Antibody Fv edits against a DUF1076 domain protein

The target is a DUF1076 domain-containing protein from Enterobacteriaceae: MADSVENQLNGGNSFLDVFSTYMGQVISEFMHSNDNRIELLQRRLHSCSFLVNIEEMSYIDEALQCPITLAIPQRGVFLRNAEGSRVCSLYDEMALSRIINDGMHHPLSREPITLSMLVAREQCEFDCSIGHFTVRSDCYSV

The starting Fv, numbered sequentially along each chain: VH: QVQLQETGGGLVQPGASMKLSCKASGFDFRFYSMYWVRQRPGQGLEWVAWIRPLSGATDYNDKVKGRATITRDTSSNTAYLQMSSLTSEDTAVYYCARITLTSSYWGQGTTVTVSS VL: DIVLTQTPLTLPVSPGQRATISCRASQSLELLGINRLQWYQQKPGQPPKLLVYWGSRLQSGVPARFSGSGSGTDFTLTIHPVEPEDFATYFCQQLAQTPWTFGGGTKLEIK

Predicted structure:
């Protein structure tokens, strides 16, 4: 509500009007910044999503199963298991979109989801030696 | 448009076997686990068996382990539940279901009555 | 096995009032940041219908008068205002650990 007091306020309207306006501006600026971040994440999510082709991705169920639906996604997206991780997991696009819209943190790492965590399909490959999808390495390290 | 329909229920004598079918449409069986869940008269819901996507690996409630078999035919989009050595405790409505953390689709159920 | 205890077993309410149904789990249902609890409505002769997933998220097509809340071990389904078509049995289900068990149910009855 505009005023925070459960009962009617006593006098002094000009100070409360100024304070209410200021708080409304602060809240509006915070909501606008957060909406931009969510919109950018959603755009990245959709641009990285793809139709899952089981015949081309003949892996074990665990590797293809989305961690937050426990189903193999029809339209999926790879998400790094943590910021900077080469290991990624396959997520259902719609379920991950709901996580992002709700402002929830990364299911595995518990950190905020970032644009760099969302990886294009062609940048990920299944690594049989560890049994996980991995992001193709760029050898700039050290 | 996801639809599931169970068939194969009816009156069965104690000690006999049954085979239930679940025909699915509107989705690809290979992407989802399929479940059999039963409900005894006037009672709650109890899972019976499930079959994983792709691998087809199975698991069973301890009450039916050893006498139940869940299978599927992905070409006909049909799942099956076979049970042997039926008793009056197996009298129930049997549902097939597609259950995930974000969705749940159930058939109308088929009633199995084990006379005693 | 995870035991789900629903209270009350029967809940008489009048249309227009608030109904509150509790589901308590024997251990936490939170796994990978998701509360793995679902709420179902079941009418006689019909299969269960999913109302709420992830403990609190409303399934598409379910009226806004339904809401789920809670986390970990304690979950609540709230119906406000109760409509005549809402008189049914309500179940919770956990998907945190196999076997995926159900609560015993709460029958919502007209008062």
């Amino acid at each position: 509500m505009a005023d925070s007091v459960e009962n009617q306020l006593n006098g002094g309207n000009s100070f409360l009007d100024v304070f209410s306006t200021y708080m409304g501006q602060v809240i509006s600026e915070f909501m606008h910044s957060n909406d931009n971040r969510i919109e950018l994440l959603q755009r990245r999510l959709h641009s990285c999503s793809f139709l899952v082709n089981i015949e081309e991705m003949s892996y074990i169920d665990e590797a293809l199963q989305c961690p937050i639906t426990l189903a193999i996604p029809q339209r999926g997206v790879f998400l790094r298991n943590a910021e900077g991780s080469r290991v990624c997991s396959l997520y259902d696009e719609m379920a991950l979109s709901r996580i992002i819209n709700d402002g929830m943190h990364h299911p595995l790492s518990r950190e905020p989801i970032t644009l760099s965590m969302l990886v294009a399909r062609e940048q990920c490959e299944f690594d049989c030696s560890i049994g996980h999808f991995t992001v193709r390495s760029d050898c700039y390290s050290v | 448009q996801v639809q599931l329909q169970e068939t194969g229920g009816g009156l069965v004598q104690p000690g006999a076997s049954m085979k239930l079918s679940c025909k699915a449409s509107g989705f690809d069986f290979r992407f989802y686990s399929m479940y059999w869940v039963r409900q005894r008269p006037g009672q709650g819901l109890e899972w019976v068996a499930w079959i994983r996507p792709l691998s087809g690996a199975t698991d069973y409630n301890d009450k039916v382990k050893g006498r139940a078999t869940i299978t599927r035919d992905t070409s006909s989009n049909t799942a099956y539940l076979q049970m042997s050595s039926l008793t009056s405790e197996d009298t129930a409505v049997y549902y097939c279901a597609r259950i995930t953390l974000t969705s749940s689709y159930w058939g109308q159920g088929t009633t199995v009555t084990v006379s005693s | 096995d995870i035991v789900l205890t629903q209270t009350p077993l029967t809940l008489p309410v009048s249309p227009g009032q608030r109904a509150t149904i509790s589901c308590r789990a024997s251990q936490s249902l939170e796994l990978l940041g998701i509360n793995r609890l679902q709420w179902y409505q079941q009418k006689p002769g019909q299969p269960p219908k999913l109302l709420v997933y992830w403990g609190s998220r409303l399934q598409s097509g379910v009226p806004a008068r339904f809401s789920g809340s809670g986390s970990g071990t304690d979950f609540t389904l709230t119906i406000h205002p109760v409509e005549p078509e809402d008189f049914a049995t309500y179940f919770c289900q956990q998907l945190a650990q196999t076997p995926w068990t159900f609560g015993g149910g709460t029958k919502l009855e007209i008062k």

All structures and binding outcomes here are computed predictions, not measurements.

The first design, heavy-chain R52H+S55K with light-chain L32F, is predicted to weaken affinity greatly. In the starting Fv, heavy-chain S55 in CDR-H2 hydrogen-bonds to target D61, heavy-chain R52 grazes the same residue, and light-chain L32 in CDR-L1 rests on target L108. The variant has no reliable placement, so its contacts cannot tell us which edit matters. The starting Fv remains the best design so far.

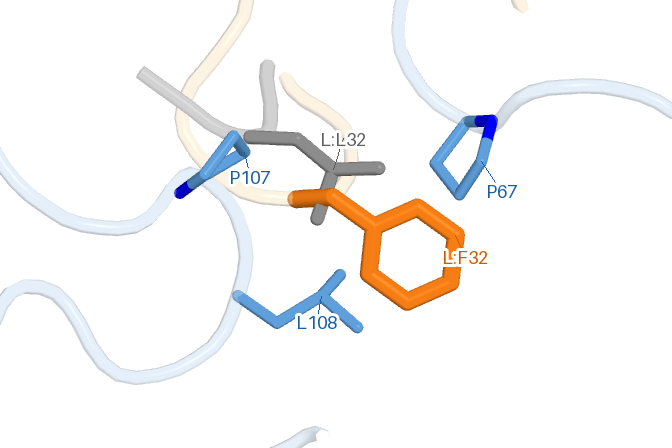
Light-chain L32F near target P67, P107 and L108, with the old side chain gray, the new one orange and target residues blue. Here and below, any dashes link polar atoms that lie close in one sampled model; the discussion ignores those that don't recur across predictions.

The heavy-chain F31R+S33F variant is predicted to associate more readily than the starting Fv. In CDR-H1, F31 lay against target V52, I54 and I72 through Q74. R31 keeps the backbone hydrogen bond to target I72 and much of that packing, and adds hydrogen bonds to the target backbone at V52 and P73. Arginine plausibly suits this site because its long stem can pack while its tip donates to carbonyls. Heavy-chain F33 brushes target Q65 and L70, where serine made no lasting contact. Heavy-chain R52 gains a hydrogen bond to target Q65, while heavy-chain L54 leaves target I54. Neither edit is isolated, and both carry forward.

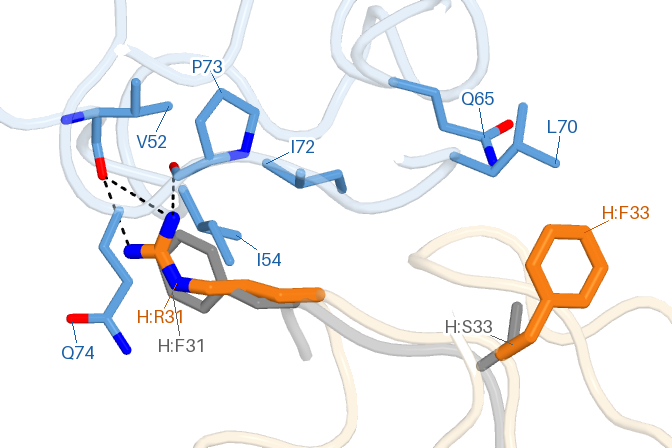
Heavy-chain F31R+S33F with target V52, I54, Q65, L70, I72, P73 and Q74.

Assuming the binder acquires heavy-chain R30P and light-chain L95I, the predicted complex is much less stable. Heavy-chain R30 packs against target I54 and forms a salt bridge with target E55, whereas light-chain L95 in CDR-L3 only skims target L70. No convincing pose emerges. Proline cannot make that salt bridge and may distort CDR-H1, which makes it the likelier cause. Both edits are dropped.

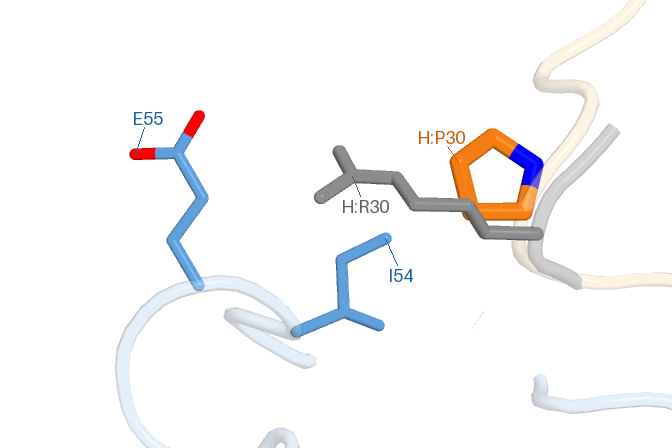
Heavy-chain R30P beside target I54 and E55.

Heavy-chain R30T+R31F with light-chain L32F is predicted to cut affinity sharply, and is discarded. The arrangement of this complex is uncertain, but the edits remove both the charge facing target E55 and the arginine tip that bonds to the target backbone. They also enlarge the light-chain residue lying on target P107 and L108. The starting Fv docked with heavy-chain F31, so that reversal alone seems an incomplete explanation.

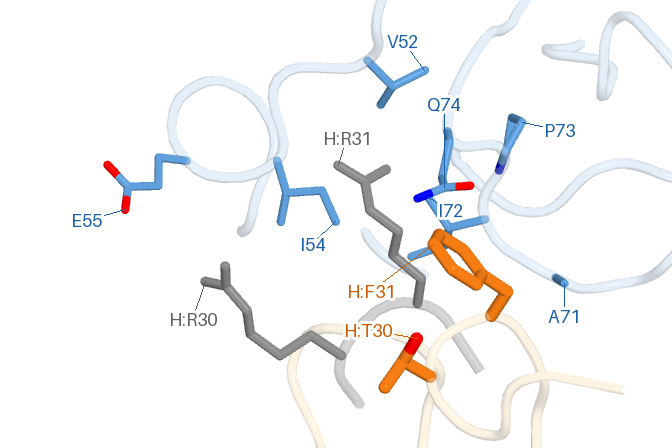
Heavy-chain R30T+R31F with target V52, I54, E55 and A71 through Q74.

With heavy-chain Y32W and light-chain Y53R, the binder is expected to associate far less readily than the best design so far. Heavy-chain Y32 sits against target A71, and light-chain Y53, a framework residue, hydrogen-bonds to target R98. Tryptophan may crowd the first site and arginine may repel the target's positive charge, though there is no dependable model to check either idea. Both tyrosines stay.

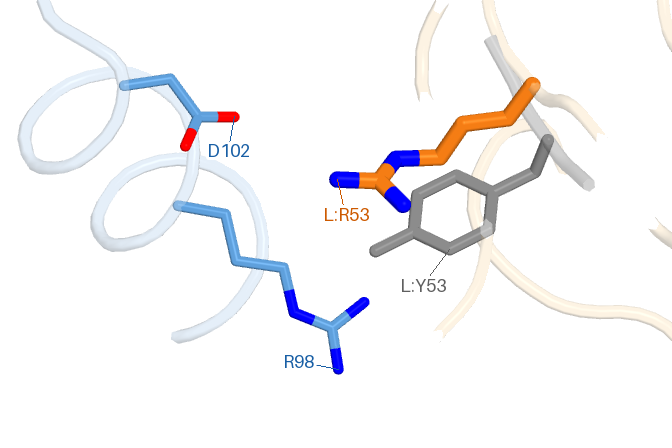
Light-chain Y53R near target R98 and D102.

Given heavy-chain D28F+R30K, the modelled complex is far less stable. F28 lacks even the faint contact D28 had with target I54. K30 only brushes target I54 and I72, and the salt bridge to target E55 is gone. Heavy-chain L54 regains target I54, while light-chain W54 stops packing on target R98. Positive charge alone may not replace arginine's reach and broad tip, although D28F could also contribute. Neither edit is kept.

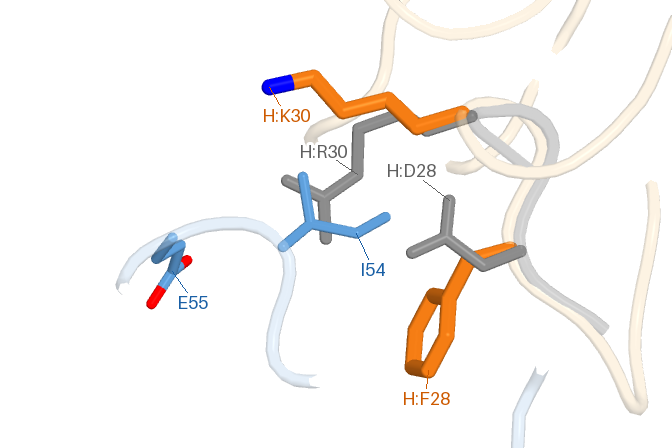
Heavy-chain D28F+R30K beside target I54 and E55.

Heavy-chain R52H with light-chain R36Y+Y53R is predicted to lower affinity severely. Each original side chain makes a hydrogen bond: heavy-chain R52 to target Q65, light-chain R36 to the backbone of target P67, and light-chain Y53 to target R98. The replacements change reach or charge and may break those bonds, but the variant cannot be placed with confidence. It is set aside.

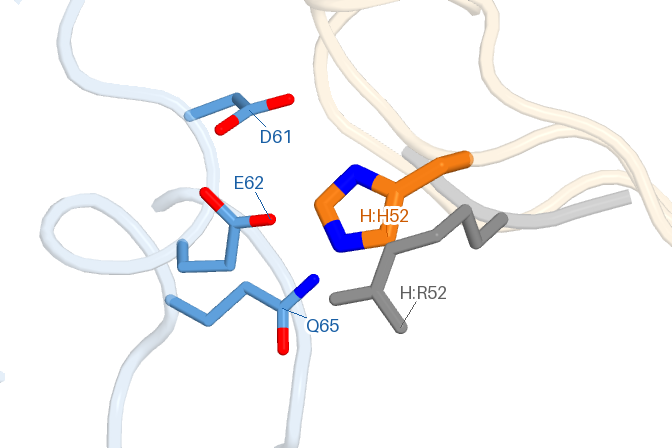
Heavy-chain R52H near target D61, E62 and Q65.

The variant with heavy-chain L54Y and light-chain W54M+R57Y is predicted to associate much less readily, and is not adopted. Heavy-chain L54 fits against target S58, D61 and I72. In CDR-L2, light-chain W54 covers target I68, A95, R98 and I99 and hydrogen-bonds to the I68 backbone. Light-chain R57 pairs with target D102 despite lying close to the positive target R98. The new pose is unresolved, but methionine lacks tryptophan's broad face and donor, and tyrosine cannot form a salt bridge.

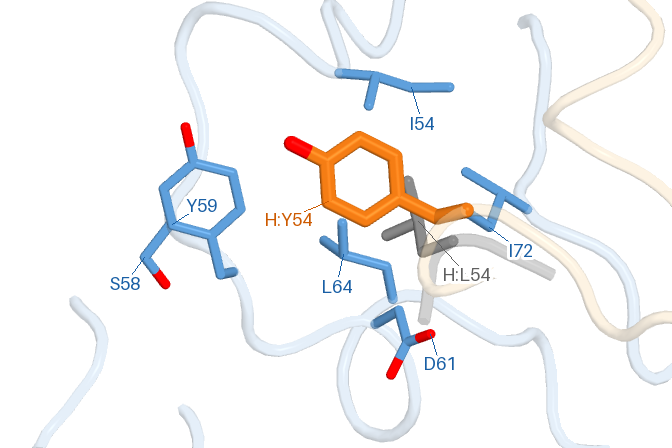
Heavy-chain L54Y among target I54, S58, Y59, D61, L64 and I72.

If the binder takes on heavy-chain D28E+R31I+S55R, the complex is expected to be much less stable. Heavy-chain D28 and S55 make only glancing contacts, with target I54 and D61 respectively. Isoleucine cannot make R31's side-chain hydrogen bonds, and arginine may be too large at position 55 despite the nearby acid. With no trustworthy pose, these remain guesses, and the edits are dropped.

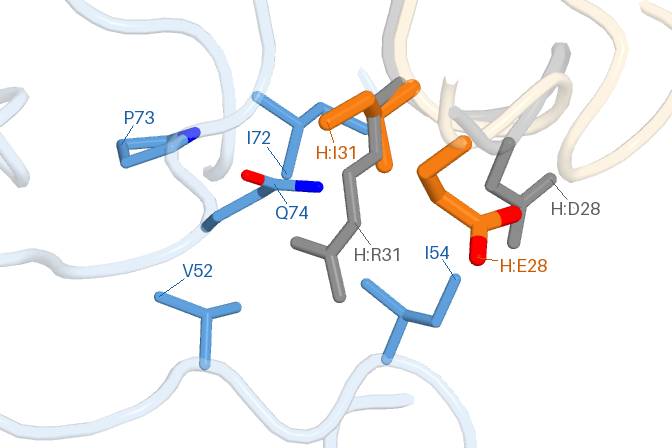
Heavy-chain D28E+R31I with target V52, I54, I72, P73 and Q74.

Heavy-chain L54V with light-chain Y53L+L95S is predicted to weaken affinity greatly. Valine shortens the side chain reaching target S58, D61 and I72, leucine cannot hydrogen-bond to target R98, and serine removes bulk near target L70. No clear binding mode remains to separate these effects, so the best design so far stands.

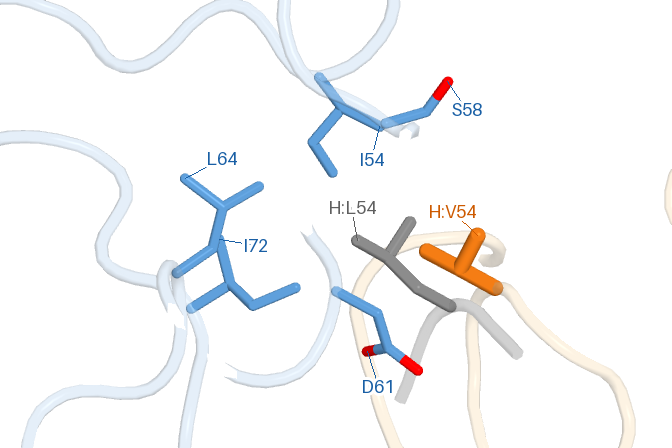
Heavy-chain L54V, overlaid on the earlier design's pose, with target I54, S58, D61, L64 and I72.

The variant with heavy-chain S103D and light-chain L32H+T98R is predicted to associate more readily than the best design so far. Light-chain H32 lies on target P107 and L108 just as leucine did. Heavy-chain position 103 in CDR-H3 and light-chain position 98 in CDR-L3 make no persistent target contact before or after. Heavy-chain L54 picks up target I54, while it and heavy-chain P53 lose target I72. These contacts do not explain the gain. All three edits carry forward.

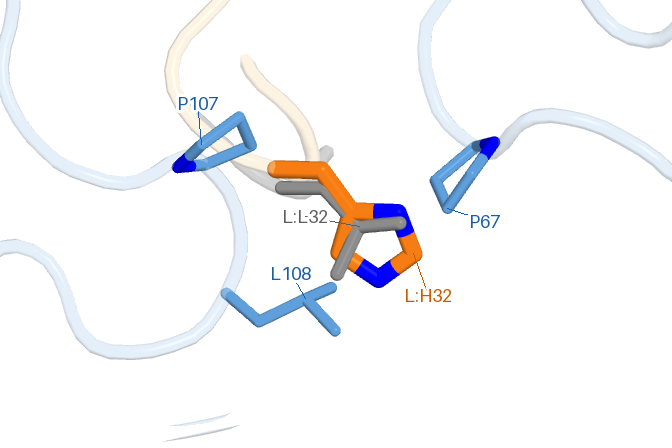
Light-chain L32H near target P67, P107 and L108.

Assuming the binder acquires heavy-chain F33N+L101F and light-chain Y53F, the predicted complex is far less stable. Heavy-chain N33 gains a hydrogen bond to target Q65. In CDR-H3, heavy-chain F101 keeps leucine's backbone bond to target T69 and its packing along target I68 through L70, and adds target P67. However, light-chain F53 has no hydroxyl for target R98, and light-chain W54 loses its bond to the target I68 backbone and its packing on target A95 and R98. Those losses may outweigh the gains, and the edits are dropped.

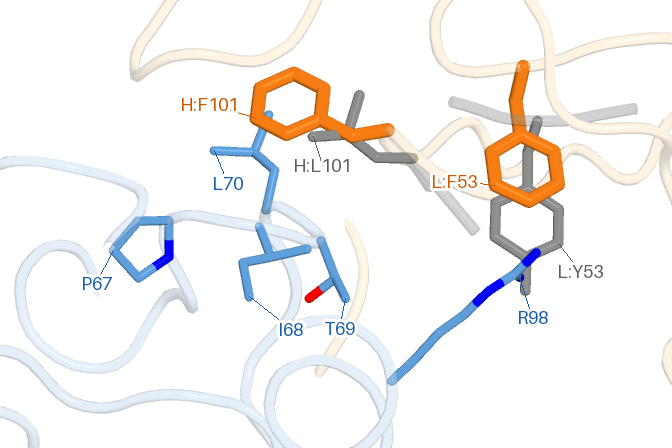
Heavy-chain L101F and light-chain Y53F with target P67 through L70 and R98.

Heavy-chain R30Y+S55G+T100G is predicted to reduce affinity steeply. Tyrosine cannot replace R30's salt bridge with target E55. S55 now bonds to target D61 through both backbone and side chain, and glycine removes the hydroxyl. T100 only grazes target T69 and A71, but the glycines may also loosen their loops. The model settles on no firm pose, and none of this is kept.

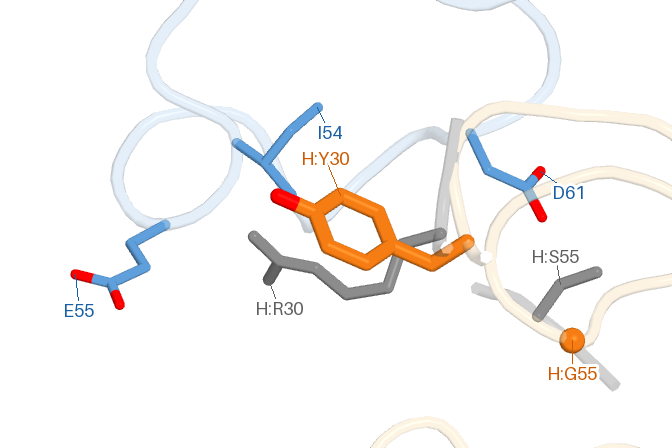
Heavy-chain R30Y+S55G with target I54, E55 and D61.

The heavy-chain R31S+L101S+T102S variant is predicted to associate about as readily as the best design so far. S31 and S101 pack less widely but keep their backbone bonds to target I72 and T69, and S102 stays marginal near target T69 and R98. Light-chain Y53 and W54 lose their hydrogen bonds, and W54 leaves target A95. Meanwhile light-chain H32 and R36 gain bonds to the target backbone at P67 and I68 respectively, which may compensate. So heavy-chain R31 and L101 are not indispensable, perhaps because the backbone pairing does much of the work. The edits are not carried forward.

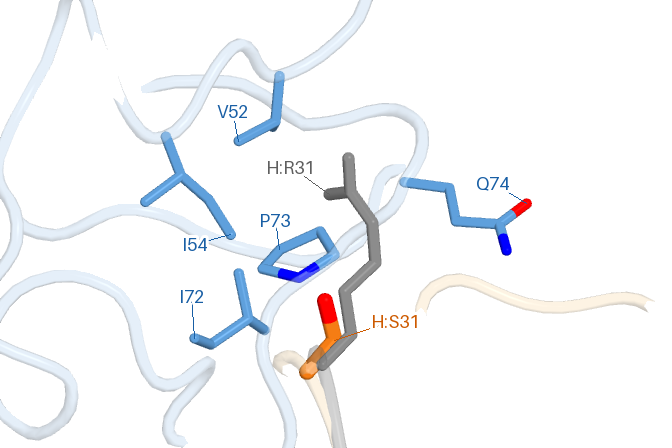
Heavy-chain R31S with target V52, I54, I72, P73 and Q74.

With heavy-chain S104A and light-chain G33S, the complex is expected to be about as stable as before. Heavy-chain position 104 has no regular target contact either way. Light-chain G33 only skimmed target M104, P107 and R110, whereas serine packs against target P107 and hydrogen-bonds to its backbone. The added bond brings no clear predicted benefit, so the best design so far is unchanged.

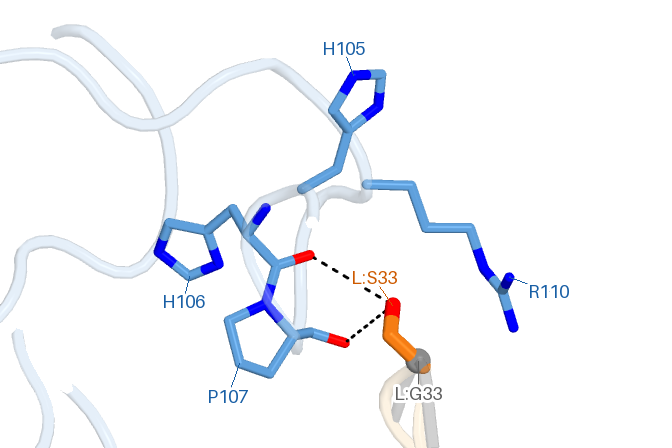
Light-chain G33S near target H105, H106, P107 and R110.

Heavy-chain D28A+R52L is predicted to weaken affinity greatly. D28 only brushes target I54, but R52 lies against target D61 and hydrogen-bonds to target Q65. Leucine is a poor chemical match for that polar patch and seems the likelier cause, though the edits are not separated and the pose is unreliable. Both are dropped.

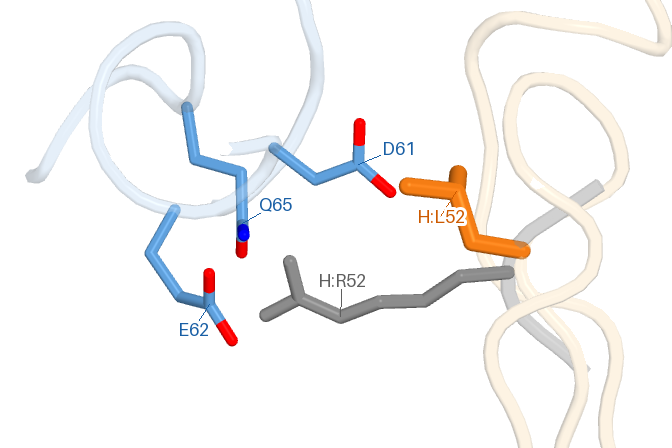
Heavy-chain R52L near target D61, E62 and Q65.

The overall best design carries heavy-chain F31R+S33F+S103D and light-chain L32H+T98R. It is predicted to bind far better than the starting Fv, with moderate confidence in the interface: VH: QVQLQETGGGLVQPGASMKLSCKASGFDFRRYFMYWVRQRPGQGLEWVAWIRPLSGATDYNDKVKGRATITRDTSSNTAYLQMSSLTSEDTAVYYCARITLTDSYWGQGTTVTVSS VL: DIVLTQTPLTLPVSPGQRATISCRASQSLELHGINRLQWYQQKPGQPPKLLVYWGSRLQSGVPARFSGSGSGTDFTLTIHPVEPEDFATYFCQQLAQRPWTFGGGTKLEIK

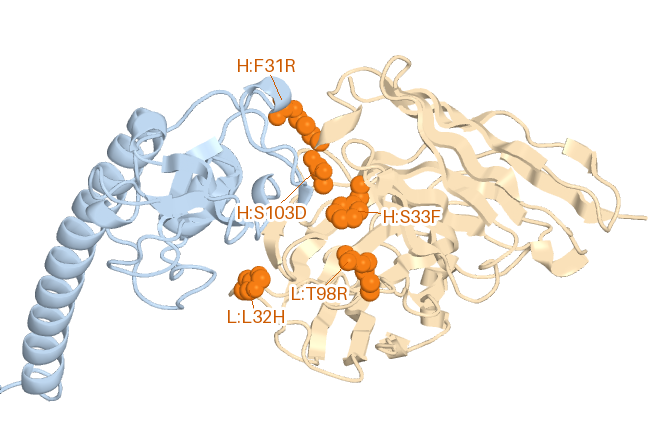
The whole final complex, with the target pale blue, the binder pale orange and side chains changed from the start as orange spheres.

The predictions favor a binder that pairs backbone to backbone with target T69 and I72, through heavy-chain positions 101 and 31. Leucine at 101 and arginine at 31 add contacts, though serines can serve there together. Around that core, the favored heavy-chain residues are R30 for target I54 and E55, Y32 for target A71, R52 for target Q65, and L54 and a small polar S55 beside target D61.

On the light chain, the models favor W54's broad ring across target I68, A95, R98 and I99, with Y53's hydroxyl at target R98 and R36 donating to the target P67 backbone. Light-chain I34 and W100 cover target I68 and L70, and H32 rests on target P107 and L108. Light-chain R57 and E30 supply opposite charges for target D102 and R110.

The predictions argue against replacing heavy-chain R30, even with lysine, or heavy-chain R52 or light-chain Y53. Every design that did so fared far worse, though always with other edits present. They also give no reason to pursue an extra contact for its own sake, especially if the packing around light-chain W54 is lost with nothing nearby to replace it.